Designing an antibody Fv against a KOW-like domain protein

The target is a translation elongation factor KOW-like domain-containing protein from Oceanospirillaceae: MKVTSHVQREQGEWILHTVMVEGCDVPFKFKRKGKYQSLKGARVNMTYYSGQEVVAGMNFEVMKVVRIKRG

The starting Fv, numbered sequentially along each chain: VH: EVKLLESGPGLVQPSQTLSLTCTVSGFSLTSVQVSWVRQPPGKGLEWIAAIFPNGTKDYNSALKSRLSINRDTSKSQVFLKMNSLQTEDTAIYFCTRFRTNSGIDYWGPGTMVTVSS VL: DIQMTQSPPSLSASLGDKVTITCQASQDVDLYFAWYQQKPGKAPRQLIRYISVLSLGTPSRFSGSGSGRDFSFSISNVASEDIASYYCLQIFSDLTFGAGTKLEIK

The predicted pose of the binder on its target:
């Protein structure tokens, strides 16, 4: 899967990572203790499951990433 | 087919209360968020209020003390009231639909409200 | 409250130009950020959602980029039908539009 965007923001003690991939209009999200170099333009392999996130009072569909790796 | 259509008084006087109705079709008010956005003549867009699928409400903080949003789900209608109108409230008022992962995907044609003596 | 600072307020371009509009949010909005086009006398329509995802019917000459707080919108090969005002929108916390950018063609 080719990453088209990668946003990282602080959320408490965690960094919330959000990636979009080519051909998919649902964001992929994961938390880590540290920031990454941007994955934009990289190919990745992900293990994930579908979920939801409440943003401004609305339920957004998301993919919750368990594992992500370049490759 | 998704449609939203605003209706309102057109001309109102300062200090009076604005009442707007948005009539929707092609979707249920319990499944998506409906919002009001206004645009003063020659100026930009300002979001003003929303009612969510579960009936909870949200308001632009600068306008909140003057606003009330309600709905009648059986008639597919959303209502906006704005108290204490001033000339600065003159604008086109749009009713909009928000769908998650799509954003604001449908707009009504808007209704012009003029606040003048 | 999140403020959106959009620039420039107006743009003049020739047909075939590339133009770029920017928005800056007062705080991080994740990817909950979109661009809207409003042609004169019409209701707005969404061109781009999630910073860079083209909405259905948006020509590929339109693009969006950015992250966190800083966002850009570009039109390559500007055409006469692109005469419009363009607005950014954040939906991370409440909804806040940028002040808009009016595009005119020379």

Every structure here, and every rise, fall or lack of change in binding, is a computed estimate rather than a measurement.

VH F98 packs against target M58 and F60. Is mutating F to M at position 98 predicted to help or hurt?

Result: It hurts badly, so the starting design remains the parent. The methionine touches M58 but loses F60. VH N101 also loses its hydrogen bond to the target E61 backbone, while VL Y32 gains one to target K29. A flat ring probably reaches both hydrophobic residues better than a flexible chain does.

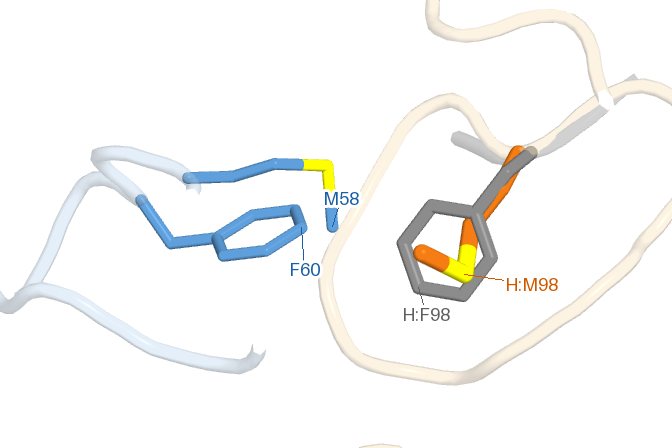
VH F to M at position 98 beside target M58 and F60, with the old side chain gray, the new one orange and the target blue. These views use one predicted model apiece and draw its polar contacts as dashes; some don't hold up in repeat predictions, and the text doesn't count them.

VL framework residue R49 forms a salt bridge with target D25, VL F92 packs on target R9, and VL S93 grazes target A56. If only variants that improve binding are worth making, does one with R to H at 49, F to V at 92 and S to R at 93 qualify?

Result: It doesn't; predicted binding goes down. H49 has no steady contact, and R93 still only grazes A56. V92 leaves R9 for target V55 and a backbone hydrogen bond with A56. Losing the salt bridge may matter, but the three mutations cannot be separated.

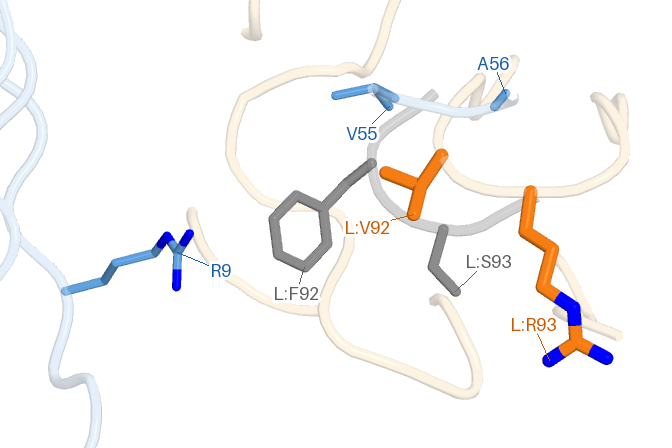
VL F to V at 92 and S to R at 93, with target R9, V55 and A56.

VH T100 packs on target M58, N59 and F60 and hydrogen-bonds to the N59 backbone. How does binding respond to T to V at VH 100, combined with F to W at both VH 98 (on M58 and F60) and VL 92 (on R9)?

Result: Predicted binding is impaired. W98 keeps both contacts, W92 moves from R9 to target V55, and V100 touches only F60. Valine has threonine's shape without its hydroxyl, so the missing hydrogen bond is one plausible contributor.

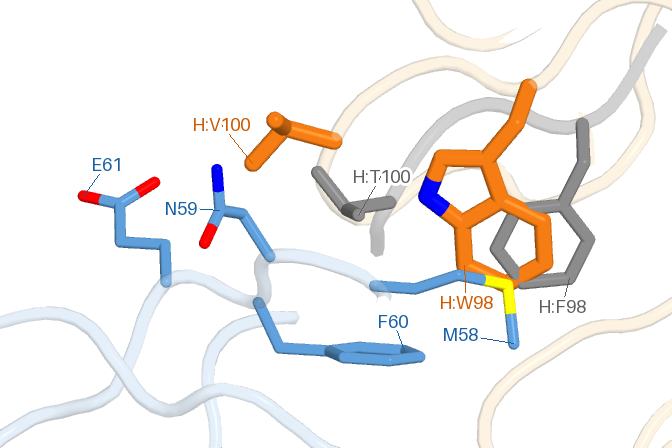
VH T to V at 100 and F to W at 98, with target M58, N59, F60 and E61.

VL D30 forms salt bridges with target R9 and K29 and a hydrogen bond with T18, though it lies near the like-charged E53. Is a variant with D to F at position 30 going to bind worse?

Result: Yes, far worse in the prediction, which finds no reliable binding arrangement. An uncharged ring can replace none of these polar bonds, and they probably outweigh any repulsion from E53.

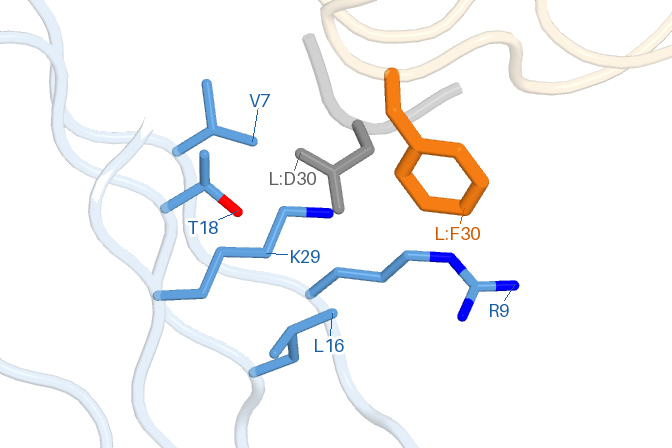
VL D to F at 30, with target V7, R9, L16, T18 and K29.

VH F52 only brushes target A56 and G57. Would you expect F to I at position 52 to destabilise the complex?

Result: No, its stability likely stays about the same, and the parent is kept. I52 lightly touches target G57 and M58. Such marginal contact seems not to need a phenyl ring.

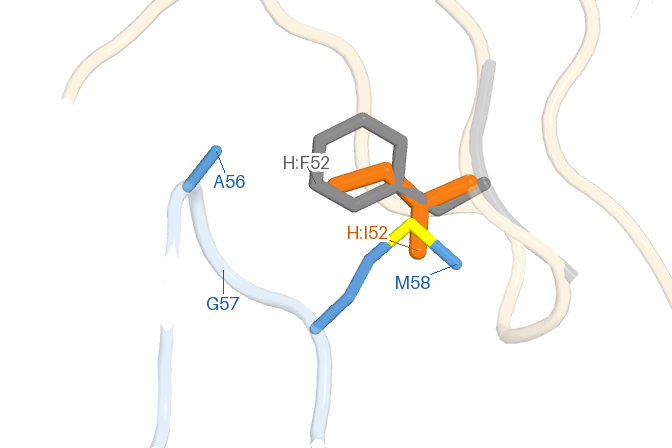
VH F to I at 52, with target A56, G57 and M58.

VH N101 packs on target E61 and hydrogen-bonds to its backbone, VL D28 packs on target R9, and VL D94 skims target A56. Is a variant with N to L at VH 101, D to K at VL 28 and D to I at VL 94 a gain, a loss or neutral?

Result: A large predicted loss, with no dependable model of the complex. Lysine would bring positive charge near R9, and leucine cannot make a side-chain hydrogen bond, but no single mutation can be blamed.

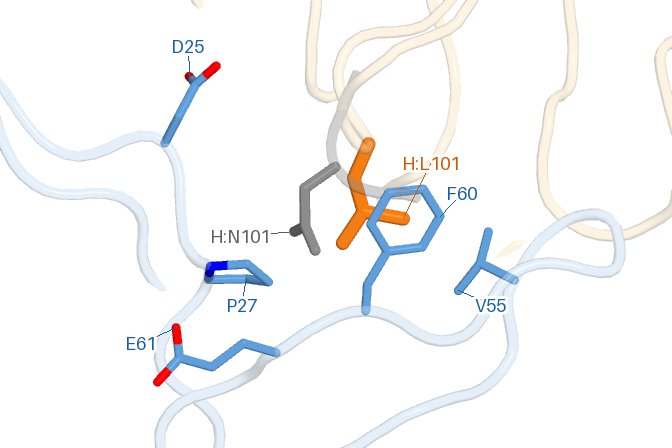
VH N to L at 101, with target D25, P27, V55, F60 and E61.

VL D28 rests on target R9, VL D30 bridges R9 and K29, and VL S93 lies at the edge of target A56. Do D to E at 28, D to W at 30 and S to G at 93 together help or hurt?

Result: They are predicted to hurt severely, leaving the binding arrangement uncertain. This fits the earlier loss with an aromatic at 30, though the other mutations may contribute.

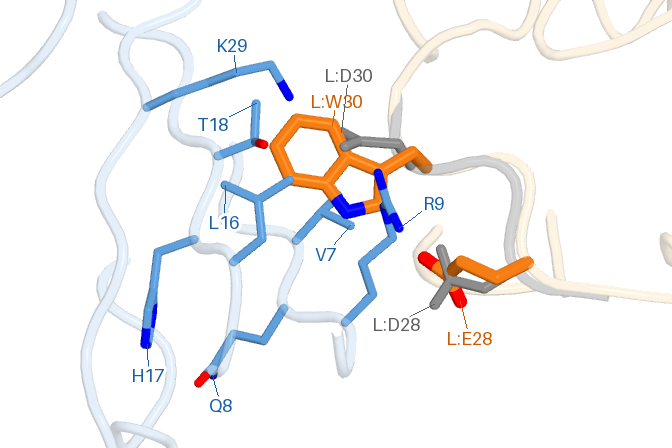
VL D to W at 30 and D to E at 28, with target residues including R9, T18 and K29.

VL Y32 hydrogen-bonds to target E53 and packs on V55 and F60. Does Y to T at position 32 earn a place on a budget reserved for improvements?

Result: It doesn't; predicted binding drops sharply, and the Fv cannot be placed with confidence. Threonine has a hydroxyl but is probably too short to reach E53 or cover the hydrophobic pair.

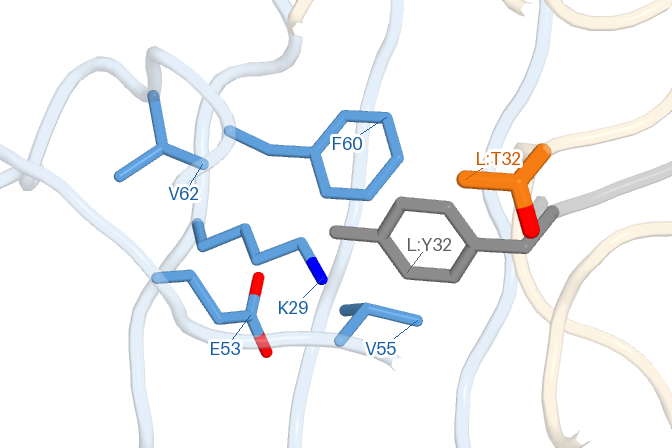
VL Y to T at 32, with target K29, E53, V55, F60 and V62.

VH N101 contacts target E61, while VL D30 and F92 both meet target R9. What is the outcome of N to T at VH 101, D to T at VL 30 and F to L at VL 92?

Result: Predicted binding is greatly impaired, again without a trustworthy pose. Even a small polar residue at 30 gives up the salt bridges, which suggests that charge matters there, although this variant does not isolate it.

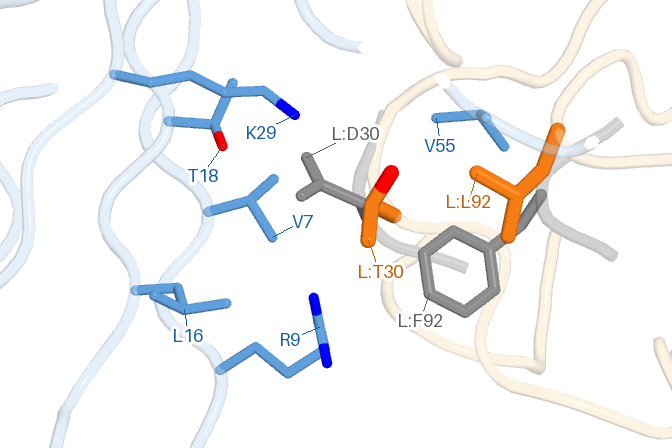
VL D to T at 30 and F to L at 92, with target residues including R9, T18, K29 and V55.

VL V53 makes only glancing contact with target M20. Will V to L at position 53 make binding worse?

Result: No, it is predicted to be better, and this variant becomes the parent. L53 packs on target D25, and VL D30 no longer sits so close to target E53. The longer side chain probably reaches surface that valine could not.

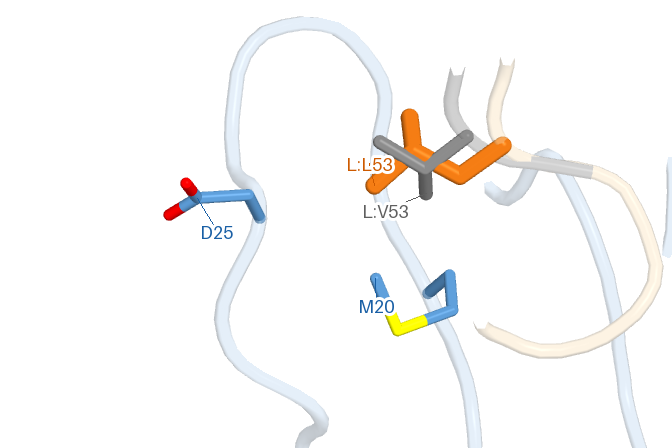
VL V to L at 53, with target M20 and D25.

VH Q33 packs on target M58. Would Q to T at position 33 destabilise the complex?

Result: No, stability likely stays much the same, and the mutation is not kept. T33 still packs on M58, and VL S67 picks up target V7. The glutamine amide appears unnecessary.

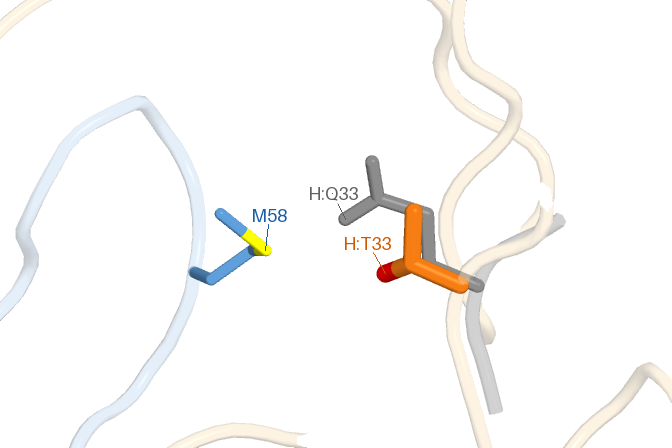
VH Q to T at 33, with target M58.

In this parent, VH F52 packs on target G57 and M58, VL L31 packs on target T18 and M20, and VL L95 just reaches M58. Do F to H at VH 52, L to I at VL 31 and L to W at VL 95 amount to a gain, a loss or neither?

Result: A predicted gain, and all three pass into the new parent. H52 keeps its contacts, I31 trades M20 for target P27, W95 packs on M58, and VL Y50 adds target F60. VH Q33 loses M58 and VH N101 loses E61. Better hydrophobic packing may outweigh those losses, but the credit is shared.

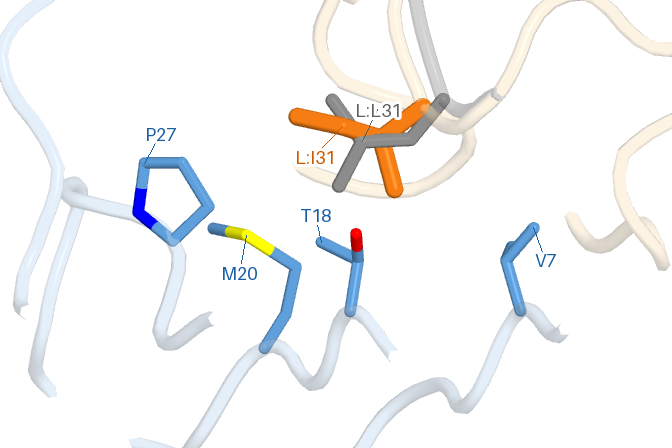
VL L to I at 31, with target V7, T18, M20 and P27.

VL Y32 contacts target E53, V55 and F60, VL Y50 covers target M20, P27 and F60, and VL W95 lies on target M58. Do Y to I at 32, Y to L at 50 and W to Y at 95 help or hurt?

Result: They hurt greatly in the prediction. I32 keeps the packing but lacks the E53 hydrogen bond, L50 only brushes target M20 and D25, and Y95 merely skims target A56. VL I91 also loses F60. The larger rings probably filled this surface better.

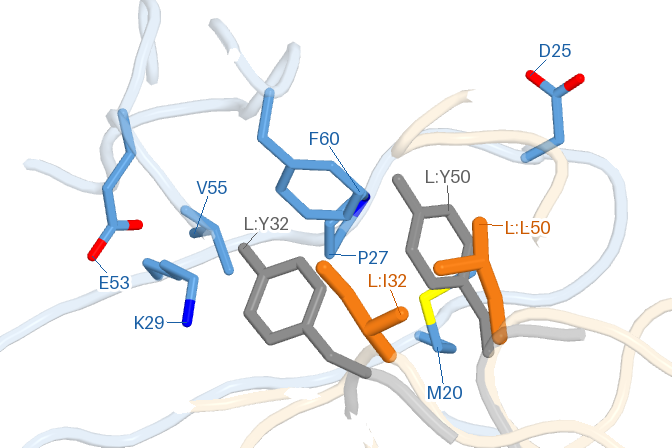
VL Y to I at 32 and Y to L at 50, with target residues including M20, P27, E53, V55 and F60.

VH R99 has no lasting contact with the target. Does R to D at position 99 qualify as an improvement worth paying for?

Result: It doesn't; predicted binding is about flat, so R99 stays. D99 makes no steady contact either, which probably explains why reversing the charge matters so little.

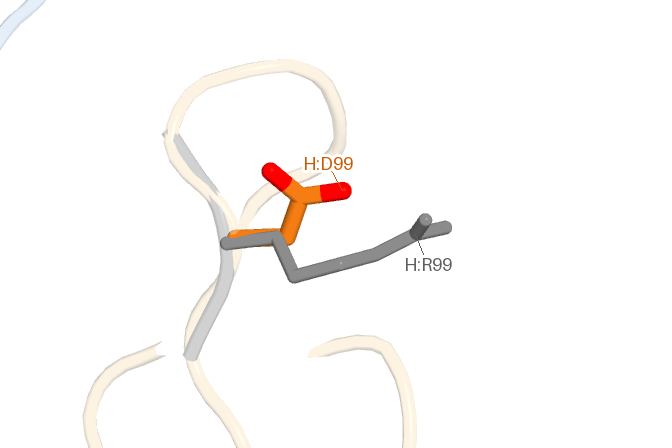
VH R to D at 99, with no target residue near enough to draw.

VL I51 sits just within reach of target V7. How does I to M at position 51 affect binding?

Result: Predicted binding improves, and the mutation is kept. M51 packs on V7, probably because its longer, unbranched chain closes the gap.

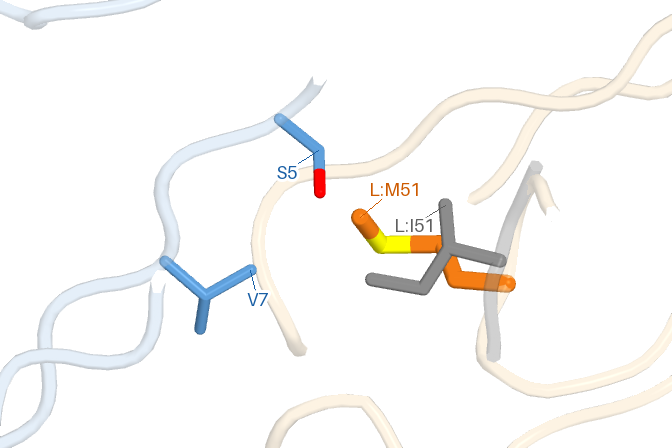
VL I to M at 51, with target S5 and V7.

That variant is the best overall, predicted to bind far better than the start and with a confidently modelled interface. It carries F to H at VH 52 and, in VL, L to I at 31, I to M at 51, V to L at 53 and L to W at 95, although W95 no longer shows clear packing in this model.

Its sequence is: VH: EVKLLESGPGLVQPSQTLSLTCTVSGFSLTSVQVSWVRQPPGKGLEWIAAIHPNGTKDYNSALKSRLSINRDTSKSQVFLKMNSLQTEDTAIYFCTRFRTNSGIDYWGPGTMVTVSS VL: DIQMTQSPPSLSASLGDKVTITCQASQDVDIYFAWYQQKPGKAPRQLIRYMSLLSLGTPSRFSGSGSGRDFSFSISNVASEDIASYYCLQIFSDWTFGAGTKLEIK

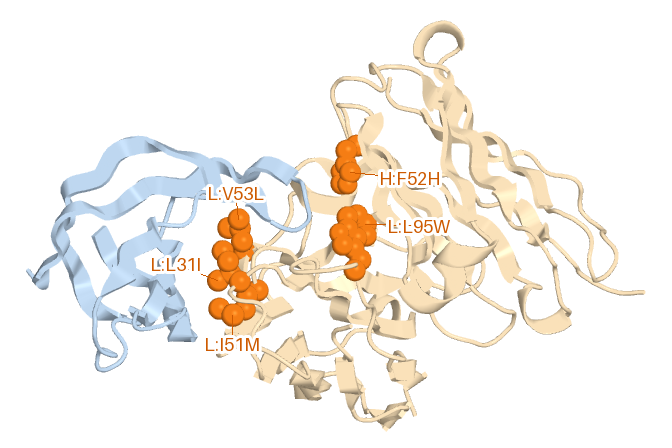
The final complex, with the target pale blue, the Fv pale orange and the mutated side chains as orange spheres.

For this target, the predictions favor an acidic residue at VL 30 facing target R9 and K29, and a tyrosine at VL 32 that bonds to target E53 while covering V55 and F60. They favor an aromatic ring at VH 98 against target M58 and F60. With less certainty, since these changed only in combinations, they favor keeping VH T100 for the target N59 backbone, VL R49 for target D25, VL Y50 for target P27 and F60, and VL D28 and F92 beside R9.

The clearest predicted gains come from longer nonpolar side chains where contact was marginal: methionine at VL 51 and leucine at VL 53. VH 33, 52 and 99 tolerate the substitutions tried. The predictions argue against removing the charge at VL 30 or stripping the rings from VL 32 and VH 98.